Mutating an antibody Fv against a DUF2188 domain-containing protein

The target was a DUF2188 domain-containing protein, possibly a single domain of it. The site comprised a short strand, a long loop and one face of a helix. All structures and binding effects here were computed rather than measured, and the predictions may be mistaken.

Target sequence: MSKKSTHVVSNSKDGGWDIEQSGAQRSSGHFDTKQEAVNRAREISQNQKTELVIHNKDGKIGPKDSHGNDPFPPKG

Starting antibody: VH: EVQLVESGGGLVQPGGSLRLSCAASGFDFSDSWMHWVRQAPGKGLEWVASISGGSGNTYYADSVKGRFTISADTSKNTAYLQMNSLRAEDTAVYYCARGGDEIDDLLPDYWGQGTLVTVSS VL: DIQMTQSPSSLSASVGDRVTITCRASQSVSTQLAWYQQKPGKAPKLLIYSASKLESGVPSRFSGSRSGTDFTLTISSLQPEDFATYYCQQNFRFPLTFGQGTKVEIK

Here is the predicted structure of the unmutated complex.
Amino acid sequence: MSKKSTHVVSNSKDGGWDIEQSGAQRSSGHFDTKQEAVNRAREISQNQKTELVIHNKDGKIGPKDSHGNDPFPPKG
Amino acid sequence: EVQLVESGGGLVQPGGSLRLSCAASGFDFSDSWMHWVRQAPGKGLEWVASISGGSGNTYYADSVKGRFTISADTSKNTAYLQMNSLRAEDTAVYYCARGGDEIDDLLPDYWGQGTLVTVSS
Amino acid sequence: DIQMTQSPSSLSASVGDRVTITCRASQSVSTQLAWYQQKPGKAPKLLIYSASKLESGVPSRFSGSRSGTDFTLTISSLQPEDFATYYCQQNFRFPLTFGQGTKVEIK
């Protein structure tokens, strides 16, 4: 199947930041700040060995942090 | 259907040991967390320990550090709580709970029915 | 550690009453706050997650709200099956912590 990614996206409707992954049983995790969302999403990405994809506030993709398919990515 | 079944409770003397098991079905533990939460008779809920099924990272309440060890066998979809040097204040119903799904991380969402541990002379 | 202070410790109410239970976090937990219902001899049951989101299968008379570090569980019209003890719990960081509980009793 397709590779899973853990996404951190801004929530333009309600403010704050969401953690998203396709197929999740509940709605996305929601956090007041980007840093809170990123910290939690990093733990999820490590636990599930998914690519961590952090979106900028405008929706564009920022830094990646892979814990799955990429060999020896830099931490942080 | 998500199910969690605790076992291994019983009567034990102070200083004794017990090992609790939490058998999970209906989800893949390797993608989730498992929590142990206890409730002393007539008291509130107290978090005890957690383990990530994926990374194996563990966390403990201060009241049990050094005495309890949480572990998991992901091939059996089962978490364990090894309880050593038991004290009377460890008497409680011990629940295991799933730590949410892929993006709800640490949320205890599904709970077992609990297993009673009684520490008494 | 994040302390969760719940009030009241108990309350008495009649069927049909509006019931409000509050929970205060000693520091920010963002929206990572859940509410549980527990009946005697039973495991806790998740009612509300992410401060205000209703768990599947939970009646719509239950609702949650947030103002900063203050959280509220509301039962809009109390039913006979709602007499139970209610707990708040933060899942923002370890150690996970619960409020001390609120026992809702029949008047």
């Amino acid at each position: 199947m397709s590779k899973k990614s853990t996404h951190v996206v801004s929530n333009s409707k309600d403010g704050g930041w969401d953690i998203e992954q396709s197929g999740a049983q509940r709605s996305s995790g929601h956090f007041d700040t980007k840093q809170e969302a990123v910290n939690r999403a990093r733990e999820i990405s490590q636990n599930q060995k998914t690519e961590l994809v952090i979106h900028n506030k405008d929706g564009k993709i920022g830094p990646k942090d892979s814990h799955g398919n990429d060999p020896f990515p830099p931490k942080g | 259907e998500v199910q969690l079944v605790e076992s291994g409770g019983g009567l034990v003397q102070p200083g004794g040991s017990l090992r609790l098991s939490c058998a999970a079905s209906g989800f893949d533990f390797s993608d989730s967390w498992m929590h142990w939460v206890r409730q002393a008779p007539g008291k509130g809920l107290e978090w005890v320990a957690s383990i990530s099924g994926g990374s194996g990272n563990t966390y403990y309440a201060d009241s049990v550090k050094g005495r309890f060890t949480i572990s998991a066998d992901t091939s059996k979809n089962t978490a364990y709580l090894q309880m050593n040097s038991l004290r009377a204040e460890d008497t409680a119903v011990y629940y295991c709970a799933r730590g949410g799904d892929e993006i709800d991380d640490l949320l205890p969402d599904y709970w077992g029915q609990g297993t009673l541990v009684t520490v008494s002379s | 550690d994040i302390q969760m202070t719940q009030s009241p410790s108990s309350l008495s109410a009649s069927v049909g009453d509006r019931v409000t239970i509050t929970c205060r976090a000693s520091q920010s937990v963002s929206t990572q706050l859940a509410w549980y219902q527990q009946k005697p001899g039973k495991a806790p049951k998740l009612l509300i997650y992410s401060a205000s989101k209703l768990e599947s299968g939970v009646p719509s008379r239950f609702s949650g709200s947030r103002s900063g570090t203050d959280f509220t569980l509301t039962i809009s019209s109390l039913q006979p099956e709602d007499f139970a003890t209610y707990y708040c719990q933060q899942n923002f960081r370890f150690p996970l912590t619960f409020g001390q509980g609120t026992k809702v009793e029949i008047k």

Numbering is sequential along each chain. Antibody residues are marked VH or VL, and all others belong to the target. Each variant was compared with the parent sequence, the best design up to that point.

The first variant combined Ser30Ala and Asp31Glu in VH CDR-H1. VH Ser30 grazed target Asn47, and VH Asp31 made a backbone hydrogen bond with Gln48. The ranking was essentially unchanged. VH Ala30 made no steady contact, while VH Glu31 exchanged the hydrogen bond for a salt bridge to Lys4, perhaps an even trade.

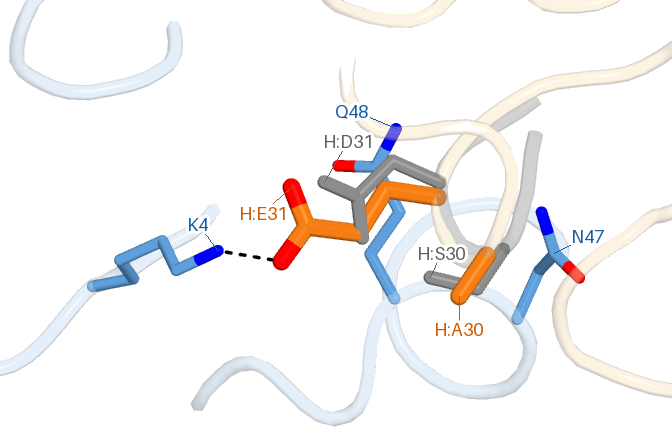
VH Asp31Glu and Ser30Ala near target Lys4, Asn47 and Gln48, with old side chains gray, new ones orange and target residues blue. Only one of the repeated predictions is pictured each time, with dashes for its possible hydrogen bonds; the text goes by what most predictions agree on, which may be fewer bonds.

Next came VL Ser30Asn and VL Phe92Gln. VL Ser30, in CDR-L1, lay against target Phe31 and hydrogen-bonded to Glu36 and the Asp32 backbone. VL Phe92, in CDR-L3, rested on Phe31 and Glu36. This variant ranked lower and had no reliable pose. Both mutations altered the same patch, so either could have been responsible.

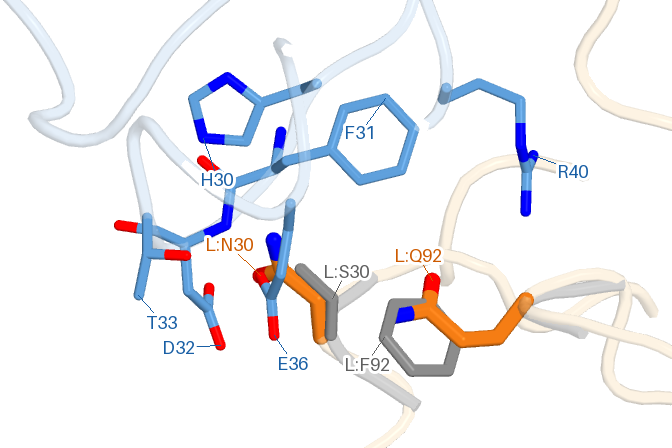
VL Ser30Asn and Phe92Gln, overlaid on the parent pose, near target Phe31, Asp32 and Glu36.

VH Asp31Ser was paired with VH Ser55Gly, changing residues that made backbone hydrogen bonds with Gln48 and Asn47, respectively. Predicted binding stayed about level. Both bonds disappeared, as did the packing of VL Tyr49 on Arg26, suggesting that these contacts were individually modest.

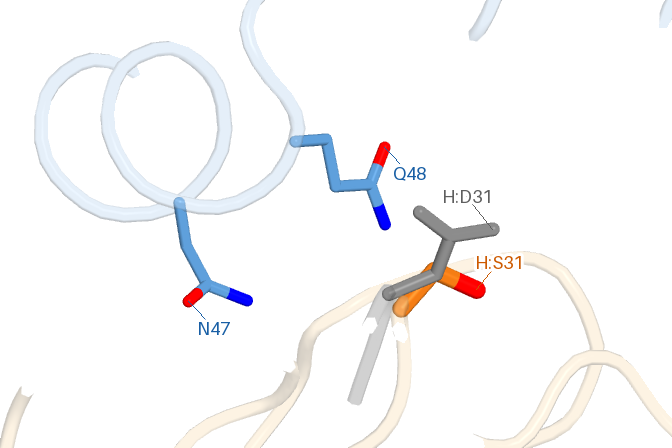
VH Asp31Ser beside target Asn47 and Gln48.

VL Ser30Asn returned with VH Asp31Ala, replacing the serine beside Glu36 and the aspartate bonded to Gln48. The pair was predicted to destabilize the complex, and its placement was uncertain. Since VH position 31 had tolerated other residues, the asparagine was the likelier cause.

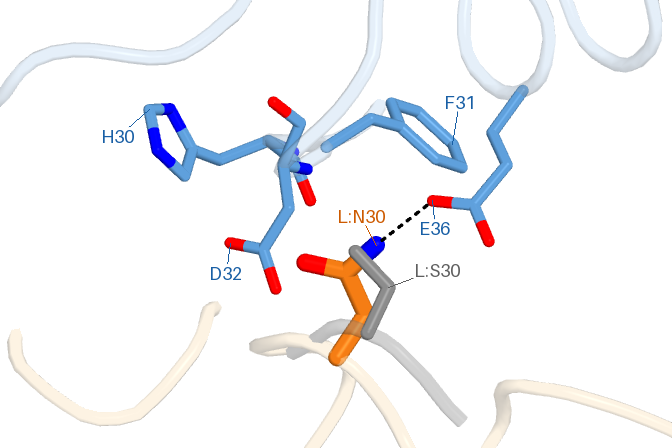
VL Ser30Asn near target His30, Phe31, Asp32 and Glu36.

Another variant joined VL Ser30Arg, at the same hydrogen-bonding serine, to VH Asp105Leu, at a CDR-H3 residue that brushed Arg40. It ranked lower, with no dependable pose. Arginine might seem suited to the acidic Asp32 and Glu36, but it may have been too large. Removing a negative charge near Arg40 could also have mattered.

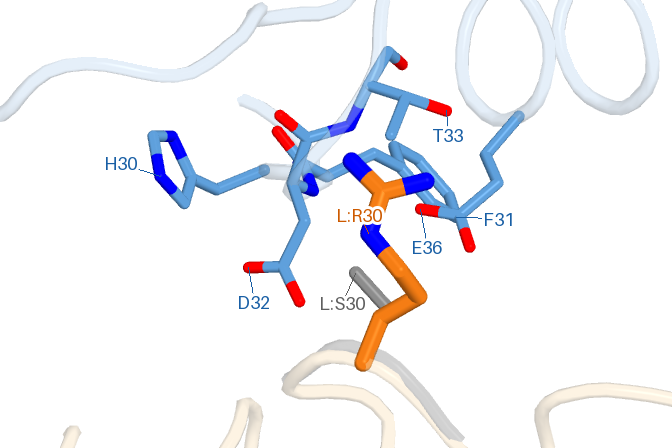
VL Ser30Arg, overlaid on the parent pose, near target Phe31, Asp32 and Glu36.

VH Ser30Phe and VH Tyr110Asp changed a residue skimming Asn47 and one without steady target contact. The variant ranked alongside its parent. Neither new side chain engaged the target appreciably, which probably explains the tolerance, although VL Tyr49 gained a hydrogen bond to Arg26.

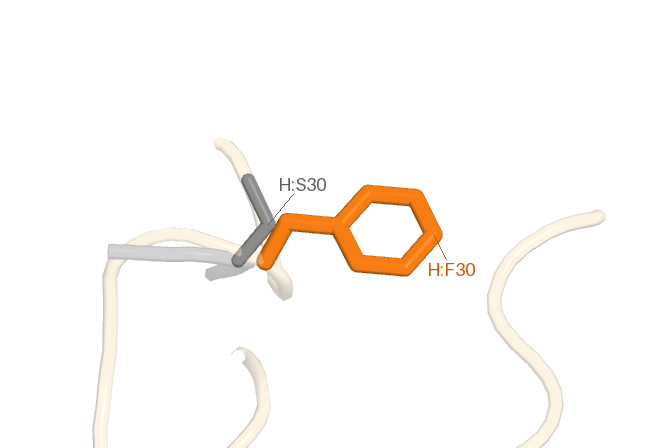
VH Ser30Phe, with no target residue near enough to draw.

VL Ser28Arg and VL Tyr49Asp followed. The serine lightly touched Asp32 and Glu36, and the framework tyrosine lay against Arg26. Binding was predicted to be weaker, and no trustworthy pose emerged. Both new charges looked complementary, but aspartate may have been a poor substitute for an aromatic surface against arginine.

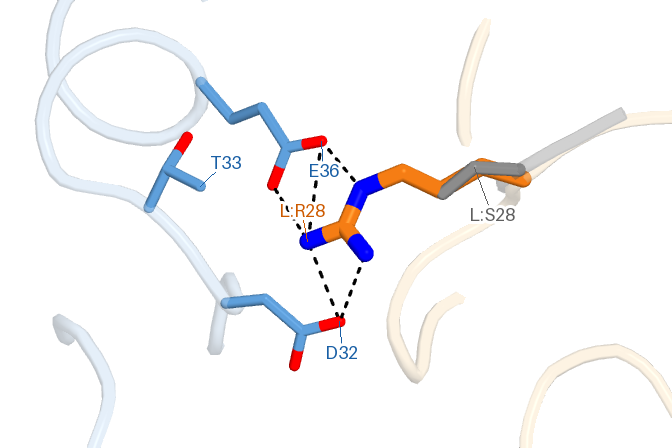
VL Ser28Arg near target Asp32, Thr33 and Glu36.

VL Ser28Asn and VL Ser30Leu altered both the lightly touching serine and its hydrogen-bonded neighbor beside Asp32 and Glu36. The result ranked lower and could not be placed with confidence. Leucine is bulkier than serine and lacks its hydroxyl, a plausible disadvantage here.

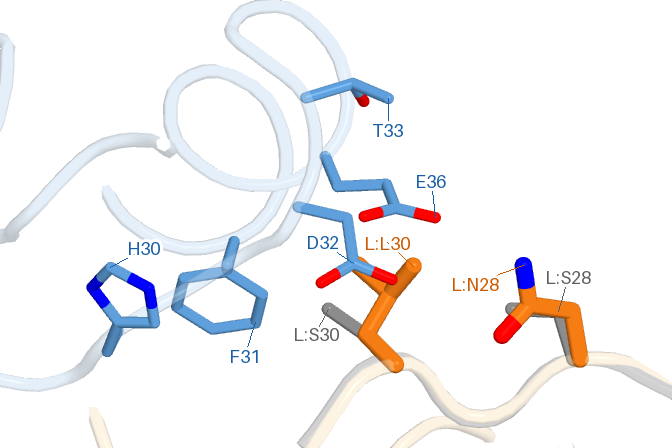
VL Ser28Asn and Ser30Leu, overlaid on the parent pose, near target Phe31, Asp32 and Glu36.

VH Ser52Ala and VH Glu102Pro replaced a CDR-H2 serine hydrogen-bonded to Asn47 and a CDR-H3 glutamate that made a backbone hydrogen bond with Gln48. Together they were predicted to stabilize the complex, and they entered the parent sequence. VH Ala52 only grazed Asn47, while VH Pro102 packed against Gln48. Proline restricts backbone motion and may have steadied the loop, though its contribution was not isolated.

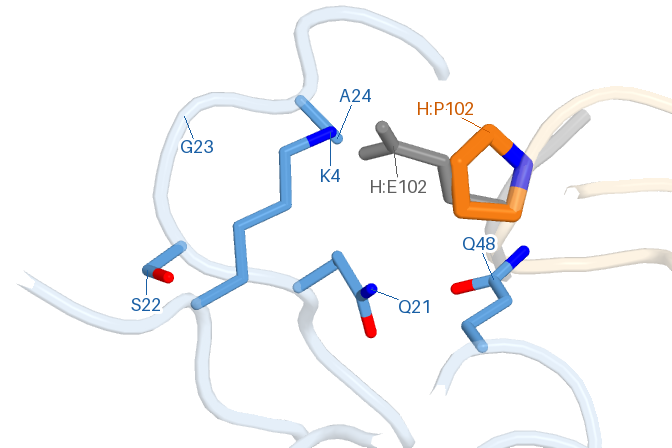
VH Glu102Pro near target Gln21, Ala24 and Gln48.

On this new parent, VH Ser55Ala and VH Leu106Pro changed the serine bonded to Asn47 and the leucine resting on Arg40. The variant ranked far lower and lacked a credible pose. Glycine had been tolerated at VH position 55, so suspicion fell on the proline, which could have bent CDR-H3 and removed packing against the helix.

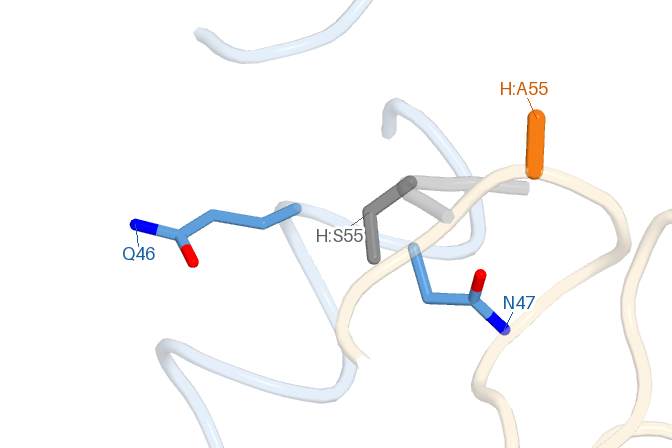
VH Ser55Ala, overlaid on the parent pose, near target Gln46 and Asn47.

VH Asp104Asn was tried with VH Leu106Met. The aspartate brushed Arg26 and Gly29, and the leucine lay on Arg40. The ranking hardly moved, and the parent was kept. VH Asn104 just reached Ser28, while VH Met106 preserved the Arg40 packing, consistent with this position accepting a flexible hydrophobic side chain.

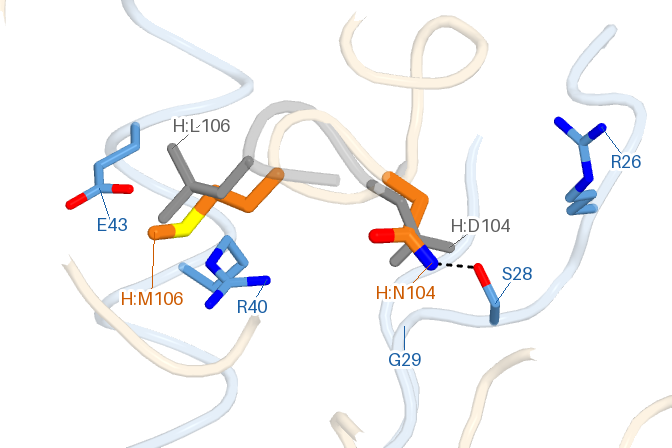
VH Asp104Asn and Leu106Met near target Arg26, Ser28 and Arg40.

VH Trp33Val and VL Val29Ile involved a tryptophan scarcely touching Asn47 and a valine with no steady target contact. This variant was predicted to bind more tightly and became the parent sequence. Neither position gained contacts, so the direct interactions did not explain the result. Elsewhere, VH Ser55 settled against Asn47 and VH Asp31 formed a salt bridge with Lys4, while VH Gly54 lost its bond to Asn47 and VH Pro102 its packing on Gln48. The loops may have shifted subtly.

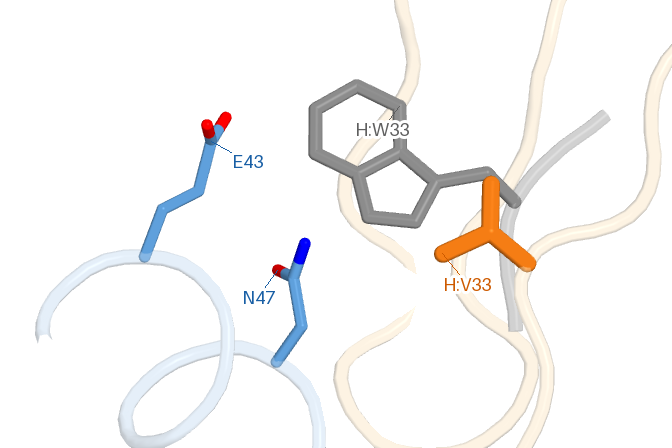
VH Trp33Val near target Glu43 and Asn47.

VH Asp104Asn reappeared with VH Gly54Lys. In the current parent, the aspartate formed a salt bridge with Arg26 and packed against Ser28, while the glycine skimmed Asn47 and Lys49. The pair ranked higher and was carried forward. VH Lys54 lay against Gln48 and Lys49, and VH Asn104 hydrogen-bonded to the Ser27 backbone. VH Pro102 regained its Gln48 packing and VH Ile103 met Ser28, although the Lys4 salt bridge was lost. Lysine's long aliphatic stem may have supplied useful surface, but neither mutation was tested alone.

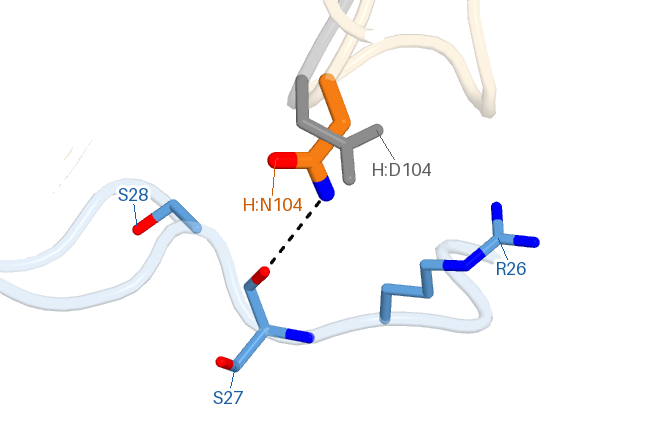
VH Asp104Asn beside target Arg26, Ser27 and Ser28.

VH Gly100Ala and VL Ser30Tyr enlarged a glycine grazing Arg26 and the serine bonded to Asp32 and Glu36. Predicted binding was much weaker. VH Ala100 packed against Arg26 and VL Tyr30 against Phe31, Asp32 and Glu36, but the serine's hydrogen bonds vanished, as did the bond from VH Asp101 to the Arg26 backbone. Added bulk apparently could not replace those polar contacts.

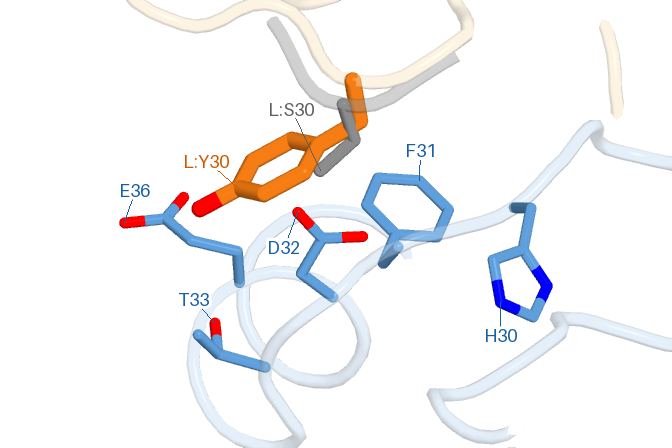
VL Ser30Tyr near target Phe31, Asp32 and Glu36.

VH Asp31Leu and VL Ser50Glu changed the aspartate bonded to Gln48 and a CDR-L2 serine bonded to the Gly29 backbone. This variant ranked below its parent. VH Leu31 kept the backbone bond, and VL Glu50 bonded to the backbones of Gly29 and His30. However, VL Thr31 lost its backbone-to-backbone bond with His30, and VL Gln32 its bond to Ser28. The longer glutamate may have disturbed its neighbors.

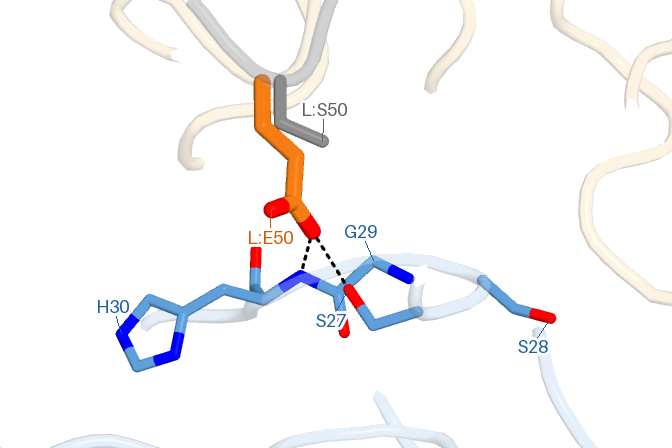
VL Ser50Glu along target Ser28, Gly29 and His30.

VH Asn57Ser and VL Gln32Trp replaced an asparagine hydrogen-bonded to Asn47 and a glutamine that bonded to the Ser28 backbone and touched Phe31. They were predicted to destabilize the complex. VH Ser57 retained its bond, while VL Trp32 packed against Gly29 and Phe31 and bonded to the His30 backbone. VL Ser50 lost its Gly29 bond and VH Pro102 its Gln48 packing, suggesting that the large ring shifted the fit.

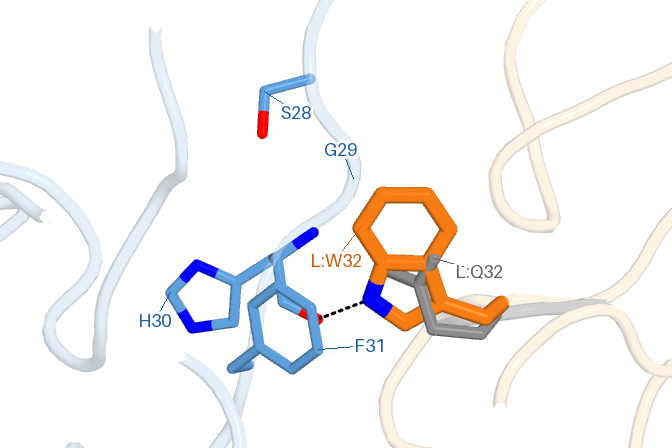
VL Gln32Trp along target Ser28, Gly29, His30 and Phe31.

VL Tyr49Asp and VL Phe92Thr removed the rings resting on Arg26 and on Phe31 and Glu36, respectively. The variant ranked lower. VL Asp49 made no steady contact, and VL Thr92 only brushed Phe31 and Arg40. VH Asp101, Ile103 and Asn104 also lost contacts with the target loop. The rings probably helped seat the antibody, though their effects were not separated.

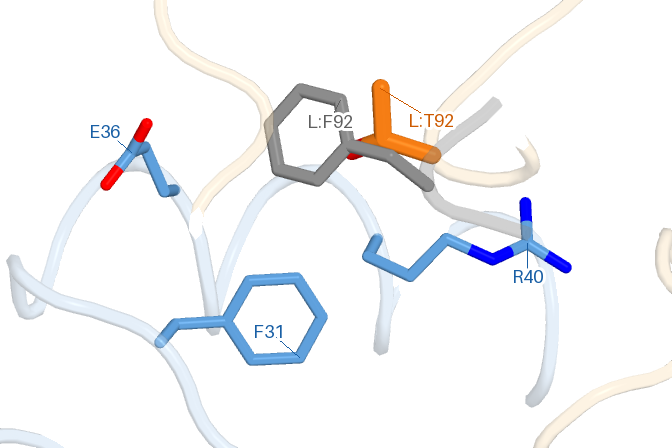
VL Phe92Thr near target Phe31, Glu36 and Arg40.

The best design carried VH Trp33Val, Ser52Ala, Gly54Lys, Glu102Pro and Asp104Asn, plus VL Val29Ile. It ranked far higher than the starting antibody, with a moderately confident predicted interface.

Final antibody: VH: EVQLVESGGGLVQPGGSLRLSCAASGFDFSDSVMHWVRQAPGKGLEWVASIAGKSGNTYYADSVKGRFTISADTSKNTAYLQMNSLRAEDTAVYYCARGGDPINDLLPDYWGQGTLVTVSS VL: DIQMTQSPSSLSASVGDRVTITCRASQSISTQLAWYQQKPGKAPKLLIYSASKLESGVPSRFSGSRSGTDFTLTISSLQPEDFATYYCQQNFRFPLTFGQGTKVEIK

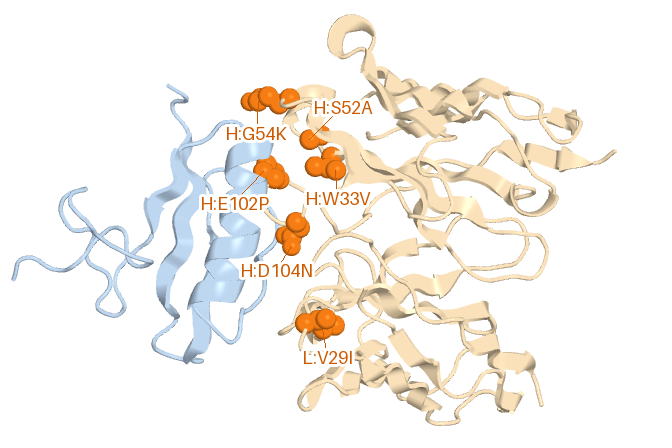
The final complex, with the target pale blue, the antibody pale orange and mutated side chains as orange spheres.

Along the target loop, the predictions favored modestly sized polar residues that hydrogen-bond to its backbone: VH Asn104 and VL Thr31, Gln32 and Ser50. Above all, they favored serine at VL position 30, beside Asp32 and Glu36, since every variant with a larger residue there ranked lower, albeit always with a second mutation. Target Arg26 was held by the acidic VH Asp101, VH Asp109 and VL Glu55 and the ring of VL Tyr49. VL Phe92 covered Phe31, VL Arg66 paired with Asp32, and the hydrophobic VH Ile103 reached the strand.

On the helix, the predictions favored leucine or methionine at VH position 106 against Arg40, with VH Asp105 supplying a countercharge. VH Pro102 and Lys54 packed against Gln48, and the polar VH Ser55, Asn57 and Tyr59 surrounded Asn47. VH positions 30 and 31 appeared more forgiving. The modelled results argued against crowding the target loop, trading the VL aromatic rings for polar residues, or placing proline at VH position 106.